# Reviewing nanobody edits against a Microbacterium siderophore-interacting protein

The starting design is a 122-residue nanobody against a siderophore-interacting protein C-terminal domain-containing protein from Microbacterium, possibly a single domain of it. The structures are models, so read every effect on binding as a prediction rather than a measurement.

Target: MTVSTDSPLFLFAGDSSDVPYVQATLERLPVDAFGHVFLEVATSVQIQSLRRPEGMSVHWLCRTDVGVDATMSPRGARLEAATRAWLSEWMCGSDSGPRIIWIGATTIPAMSRLHDEIHHHHAG

Starting nanobody: QVQLVETGGGLVQAGGSLRLSCAASGNDVFILDMGWYRQAPGKQRELVAAIYGNGGTDYADSVQGRFTISRDNAKNAVYLQMNSLTPEDTAVYFCNAEFFYYVVTTGLQEYWGQGTQVTVSS

Here is the predicted structure of the unmutated complex.
């Protein structure tokens, strides 16, 4: 898929409580929207199909590892890691296009701090 | 900050037409949806027409077939073509926009124009 330079790159990062908002928002985006959605859930039974533009990738992050020795990661840990990796990949370079970044799961202190960090770094 | 500039209101005889225009301006915003609402004296503000980022439209039943909403994304502008006007269409018409701020957003934000008077005489 060819990404339009006129459209912003979208990021939506949230947990299961944010799914209704994210779902409703994805359905309203332009058909050529491009970006990523990270949604942290406790287990894979919470994964659901989201209607969205073809260029919007949805990545479900399960807190419970697969396998016989599964442990549950702390709330927000997988989400924070994925979001920070995304920022490292997409927020570099002097020729980056515009970004729209929505950070949910803000009752989790790590996500609230991440929101504030991005805002401080990019708001001036 | 977003600013909405409305034009095209005025006085017109019943059966006539008007075209309302609204241009959104502002730094660091991505306009997603735009629309027109109206408010007659003593009445609640009501949706007239909306046009969404995905290209979909909605119209109030009372204007379906007579009014057409359109947008020019390059200009961040929305238009309302109003045909076959009746005195019941007399109201202040408000432009509305829903948008995201770049970079970190708290979600969709909403802004309203100051309104433009449309008066339809019999």
């Amino acid at each position: 898929m060819t990404v339009s330079t006129d459209s912003p790159l979208f990021l939506f990062a949230g947990d299961s409580s944010d799914v209704p908002y994210v779902q409703a928002t994805l359905e309203r985006l332009p058909v050529d929207a491009f970006g990523h959605v990270f949604l942290e859930v406790a287990t894979s039974v919470q994964i659901q199909s989201l209607r969205r533009p073809e260029g919007m990738s949805v990545h479900w992050l399960c807190r419970t590892d697969v396998g016989v020795d599964a442990t549950m990661s702390p709330r927000g840990a997988r989400l924070e890691a994925a979001t920070r990796a995304w920022l490292s990949e997409w927020m570099c370079g002097s020729d980056s296009g515009p970004r729209i970044i929505w950070i949910g799961a803000t009752t989790i202190p790590a996500m609230s701090r991440l929101h504030d960090e991005i805002h401080h770094h990019h708001a001036g | 900050q977003v600013q909405l500039v409305e034009t095209g209101g005025g006085l017109v005889q019943a059966g006539g037409s008007l075209r309302l225009s609204c241009a959104a301006s502002g730094n660091d915003v991505f306009i997603l949806d735009m629309g027109w609402y109206r408010q007659a004296p003593g009445k609640q503000r009501e949706l007239v027409a909306a046009i969404y980022g995905n290209g979909g439209t909605d119209y109030a039943d009372s204007v379906q077939g007579r009014f057409t909403i359109s947008r020019d994304n390059a200009k961040n502008a929305v238009y309302l073509q109003m045909n076959s006007l009746t005195p019941e269409d007399t109201a202040v018409y408000f432009c509305n926009a829903e948008f995201f701020y770049y970079v970190v957003t708290t979600g969709l934000q909403e802004y309203w124009g100051q309104g433009t008077q449309v008066t339809v005489s019999s």

Numbering is sequential along each chain, with no antibody scheme applied.

The binder's CDR3 runs along a target strand, with Val103 and Thr105 hydrogen-bonding backbone to backbone with target Ile101. Binder Phe30, Phe100 and Tyr102 cover a hydrophobic patch around target Pro8, Phe10 and Ile100. On a nearby target helix, Arg28 forms salt bridges with binder Asp33 and Glu98.

## Y102R, G107T and L108Y

With Y102R, G107T and L108Y in CDR3, computed binding goes down. Binder Arg102 still reaches target Pro98 and Ile100 but leaves Pro8 and Arg99, while Tyr108 rests against target Tyr21 without the former backbone hydrogen bond. Thr107 only grazes target Trp102. A charged side chain may suit this largely nonpolar patch poorly, though any of the edits could be responsible.

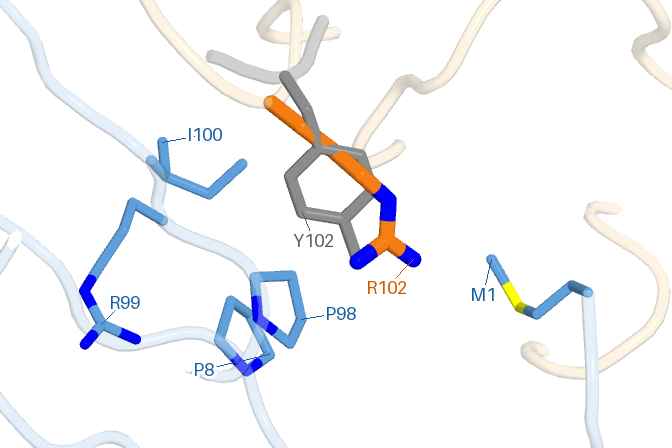
Y102R near target Pro8, Pro98, Arg99 and Ile100, with the old side chain gray, the new one orange and target residues blue. Here and below, any dashes link polar atoms that lie close in one sampled model; the text goes by what most predictions agree on, which may be fewer bonds.

## Y52F and G56R

The CDR2 pair Y52F and G56R is predicted to be advantageous and becomes the current lead. Neither position had a steady contact before. Now binder Phe52 packs against target Arg28, and Arg56 brushes target Glu27 and Arg28. Binder Gly53 and Asn54 also gain backbone hydrogen bonds to Arg28, suggesting that the whole loop settles closer to the helix.

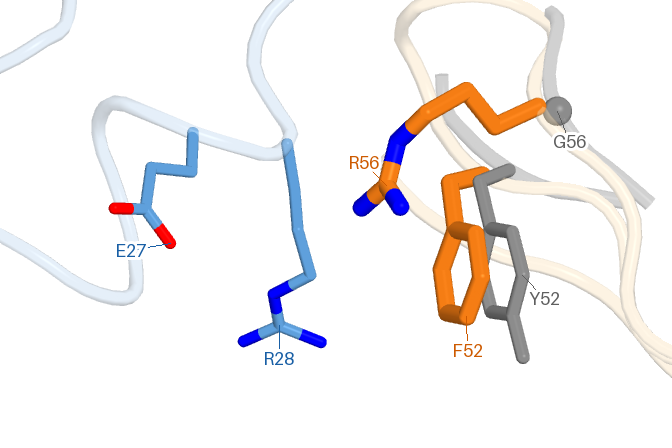
Y52F and G56R beside target Glu27 and Arg28.

## F30W and G53T

Combining F30W and G53T sharply reduces predicted binding. In the current lead, binder Phe30 lies against target Pro8, Phe10 and Pro30, and Gly53 bonds to the backbone of target Arg28. The mutant cannot be placed reliably, so crowding by the larger side chains is only a guess.

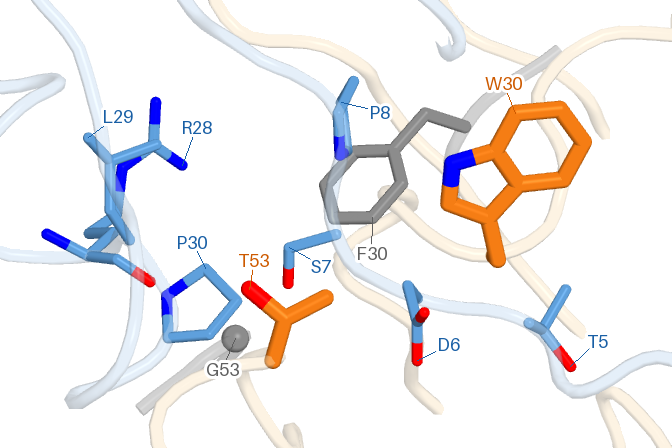
F30W and G53T laid onto the earlier design's pose, near target Pro8, Arg28 and Pro30.

## F30Y and F100Y

F30Y with F100Y is strongly disfavored by the calculation. Binder Tyr30 loses target Pro30, and Tyr100 keeps target Ile100 but gives up Phe10, Phe12 and Thr25. Each edit adds only a hydroxyl, which is probably costly to bury among nonpolar side chains.

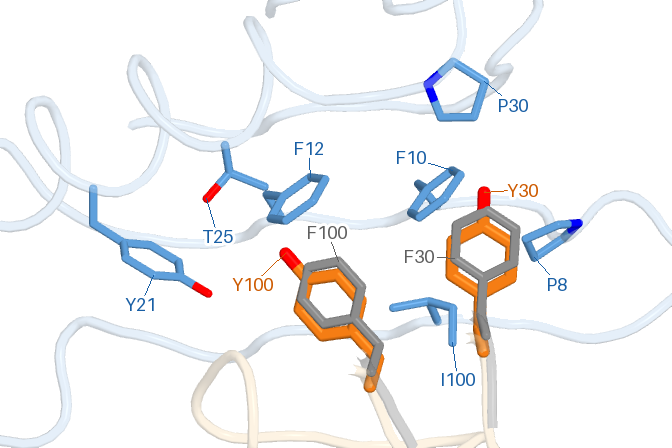
F30Y and F100Y among target Pro8, Phe10, Phe12, Thr25, Pro30 and Ile100.

## Y102F and V103M

Y102F and V103M together are predicted to be tolerated, and the current lead stays. Binder Phe102 retains target Pro8, Pro98 and Ile100, so the hydroxyl looks dispensable. Met103 shifts its packing from target Ile101 to Arg99 and bonds to both backbones, while binder Phe100 loses target Phe10. These gains and losses may cancel.

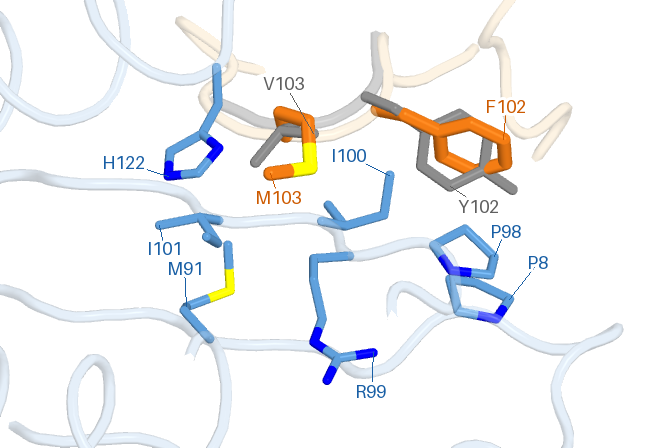
V103M and Y102F near target Pro8, Pro98, Arg99, Ile100, Ile101 and His122.

## G53I and T105K

Predicted affinity decreases steeply with G53I and T105K. Binder Ile53 meets target Pro30 in place of the backbone bond to Arg28, and binder Asp33 and Phe52 stop packing on that arginine. Lys105 abandons target Ile101 and Trp102 for His119. Both the helix contact and the strand pairing suffer, so either edit could contribute.

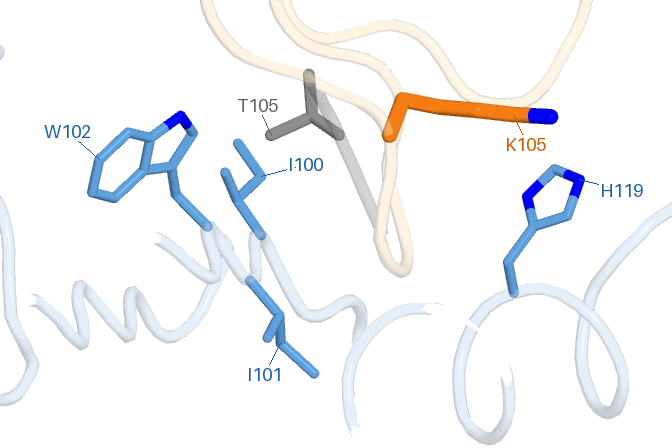
T105K with target Ile100, Ile101, Trp102 and His119.

## D28G and V103G

For D28G and V103G, computed binding goes up, making this mutant the current lead. Binder position 28 has no steady contact either way. Binder Gly103 gives up packing on target Ile101 and His122 but now bonds to the backbone of Arg99 as well as Ile101. Met103 did that too without a predicted gain, so the extra bond is an incomplete explanation. Glycine's flexibility or D28G may matter.

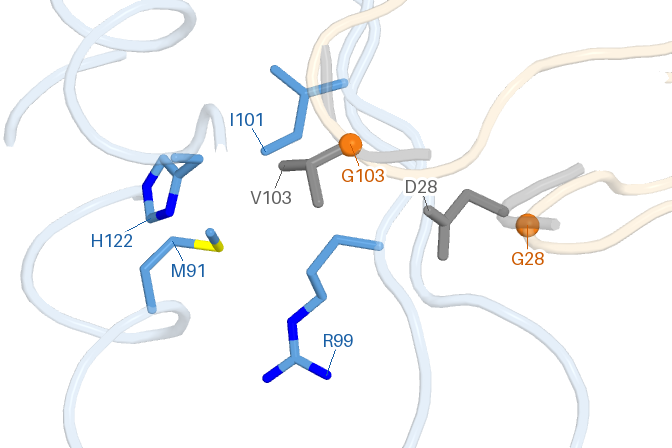
V103G and D28G, with target Met91, Arg99, Ile101 and His122.

## F30Y and Y102W

Predicted binding is reduced by F30Y with Y102W. Binder Tyr30 again loses target Pro30, and Trp102 keeps target Pro98 and Ile100 but no longer reaches Pro8. Larger aromatic side chains appear to cover this patch less well.

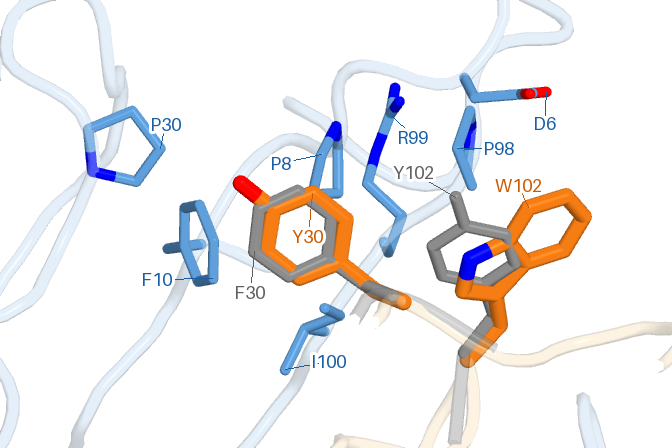
Y102W and F30Y near target Pro8, Phe10, Pro30, Pro98 and Ile100.

## F30L and F52H

The F30L and F52H mutant is predicted to be damaging. Binder Leu30 holds target Phe10 and Ile100 but misses Pro8 and Pro30. His52 only skims target Arg28, and binder Asn54 loses its packing and backbone bond there. Both replacements probably offer too little flat, nonpolar surface.

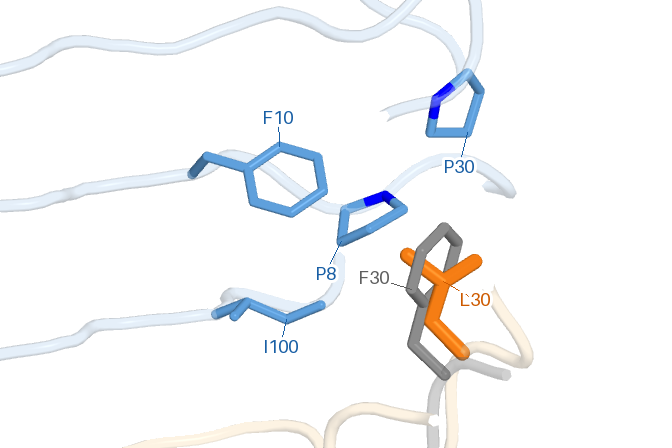
F30L among target Pro8, Phe10, Pro30 and Ile100.

## F52L and G53P

With F52L and G53P, computed binding goes down a long way. Binder Leu52 still packs against target Arg28, but Pro53 trades the backbone bond for contact with target Pro30, and binder Asn54 comes away from Arg28. Proline has no amide hydrogen and restricts the backbone, so it plausibly distorts the loop.

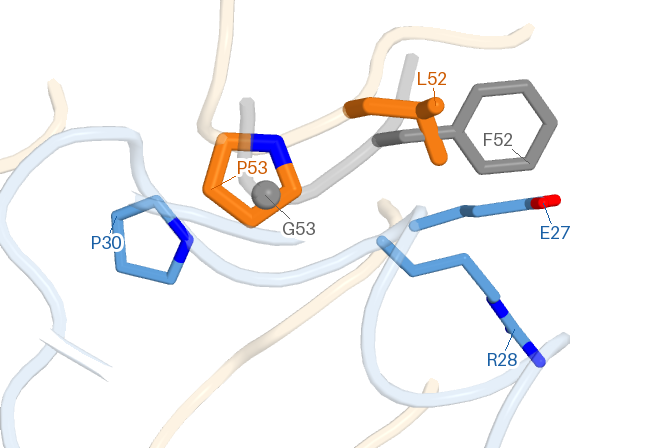
G53P and F52L beside target Glu27, Arg28 and Pro30.

## D33E and E98Y

D33E with E98Y is disfavored by the calculation. Binder Glu33 preserves its salt bridge to target Arg28, whereas neutral Tyr98 cannot form one and makes only glancing contact. CDR2 also loses packing and backbone bonds to Arg28. The missing charge is a likely cause, although the longer Glu33 could also displace the arginine.

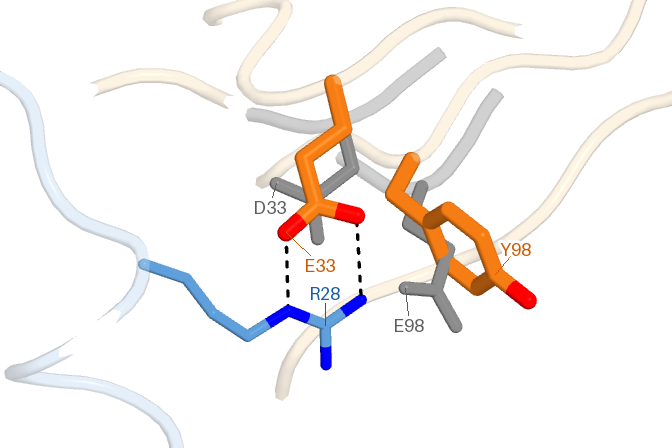
D33E and E98Y around target Arg28.

## N54Y and E98S

Predicted affinity decreases for N54Y and E98S. Binder Tyr54 still packs against target Arg28 but lacks asparagine's hydrogen bonds to the backbone of Glu27 and Arg28. Binder Ser98 replaces the salt bridge to Arg28 with a hydrogen bond, probably a weaker substitute.

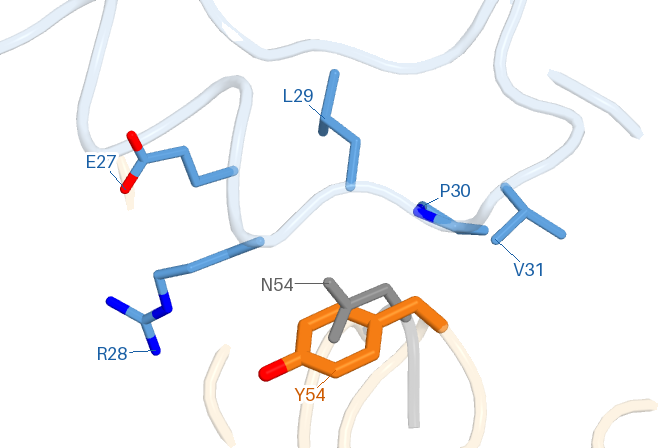
N54Y near target Glu27, Arg28, Leu29, Pro30 and Val31.

## G53I and G103S

G53I with G103S is predicted to be severely damaging, and the pose shifts. Binder Ile53 again exchanges target Arg28 for Pro30. Binder Ser103 keeps the backbone bond to target Arg99 but loses Ile101, while binder Thr105 picks up target His115 and Ile118. The recurring CDR2 disruption points toward G53I without clearing G103S.

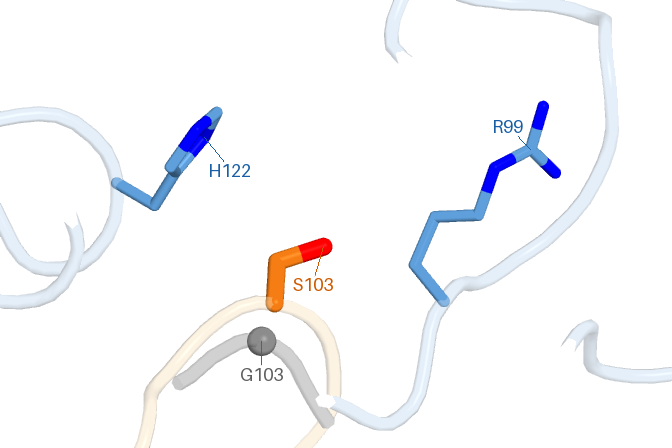
G103S with target Arg99 and His122.

## G55R, Y101P and L108K

Predicted binding is improved by G55R, Y101P and L108K, which carry forward as the current lead. The edited sites explain little: binder Arg55 has no steady contact, Pro101 grazes target Ile100 as tyrosine did, and Lys108 loses the backbone hydrogen bond to target Tyr21. Elsewhere, binder Glu98 gains a hydrogen bond to Tyr21, and binder Phe100 and Val104 gain target Trp102 and Ile101, respectively. Proline may help shape CDR3, but its effect is not isolated.

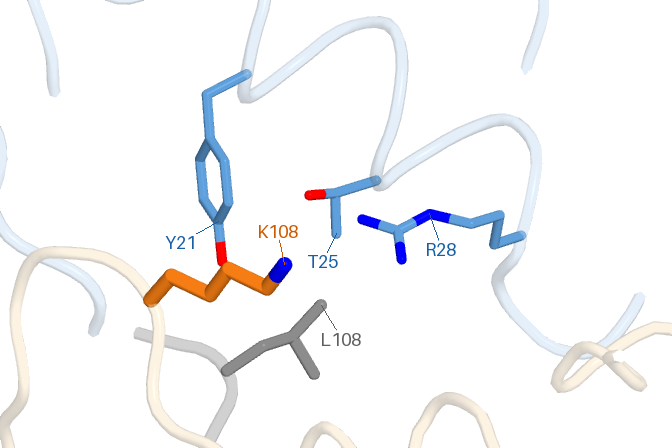
L108K near target Tyr21, Thr25 and Arg28.

## F52Q and N54F

The calculation heavily disfavors F52Q with N54F. Binder Gln52 stays against target Arg28, but Phe54 moves to target Pro30, losing the bonds to Glu27 and Arg28. Binder Gly53 loses its backbone bond too. As with Tyr54, a ring seems unable to replace asparagine's small polar amide.

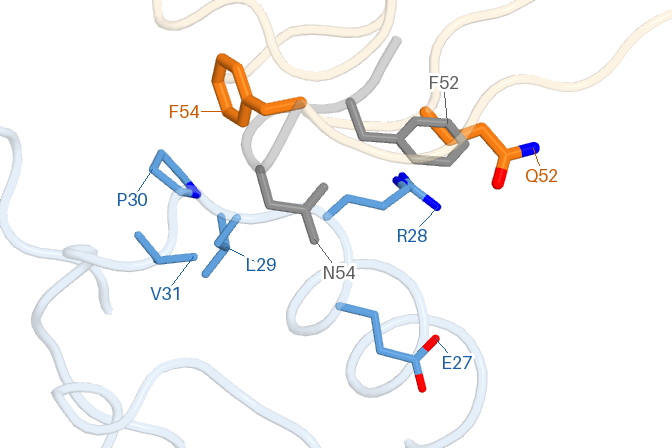
N54F and F52Q near target Glu27, Arg28 and Pro30.

## G53W and V104F

Computed binding goes down with G53W and V104F. Binder Trp53 reaches target Asp6 and Pro30 but loses the backbone bond to Arg28. Binder Phe104 keeps target Ile101 and Ile118, exchanging His115 and His119 for Leu87 and His122. The new packing may offset some of the CDR2 disruption, since the predicted loss is smaller than in the other Gly53 mutants.

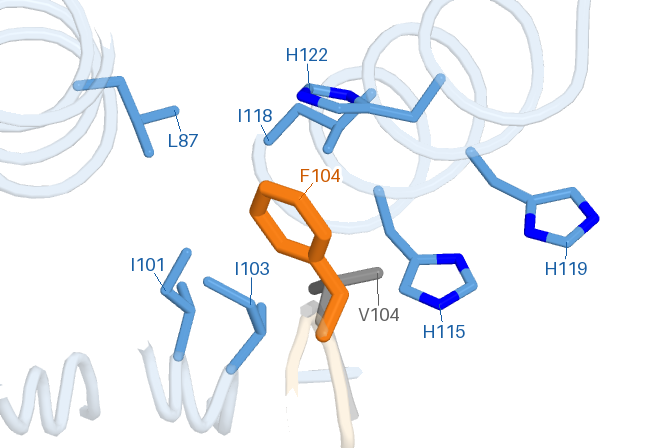
V104F among target Leu87, Ile101, His115, Ile118, His119 and His122.

## The resulting design and what the target wants

The best design carries D28G, Y52F, G55R, G56R, Y101P, V103G and L108K. Its predicted binding is greatly improved over the start, and its interface is modeled with confidence.

Final nanobody: QVQLVETGGGLVQAGGSLRLSCAASGNGVFILDMGWYRQAPGKQRELVAAIFGNRRTDYADSVQGRFTISRDNAKNAVYLQMNSLTPEDTAVYFCNAEFFPYGVTTGKQEYWGQGTQVTVSS

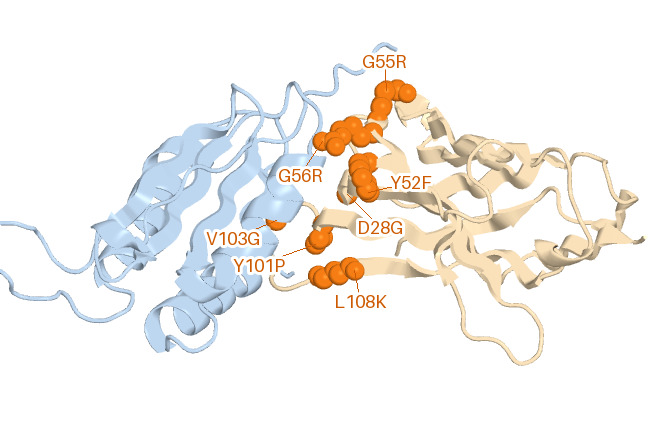
The final complex, with the target pale blue, the binder pale orange and side chains that differ from the start as orange spheres.

Because edits always come in groups, preferences at single positions are inferences. Around target Arg28, the predictions favor acidic side chains at binder positions 33 and 98, phenylalanine at 52, and Gly53 and Asn54 bonding to the target backbone. Every mutant that replaces Gly53, Asn54 or Glu98 has reduced predicted binding.

On the hydrophobic patch around target Phe10 and Ile100, they favor phenylalanine at binder positions 30 and 100, with tyrosine or phenylalanine at 102. Along the target strand from Arg99 to Ile103, they favor backbone pairing through binder Gly103 and Thr105, with compact, nonpolar Val104 against target Ile101, His115 and Ile118.

The predictions argue against hydroxyls on binder rings 30 and 100, extra bulk at 53 or 54, loss of the charge at 98, and long basic side chains at 102 or 105.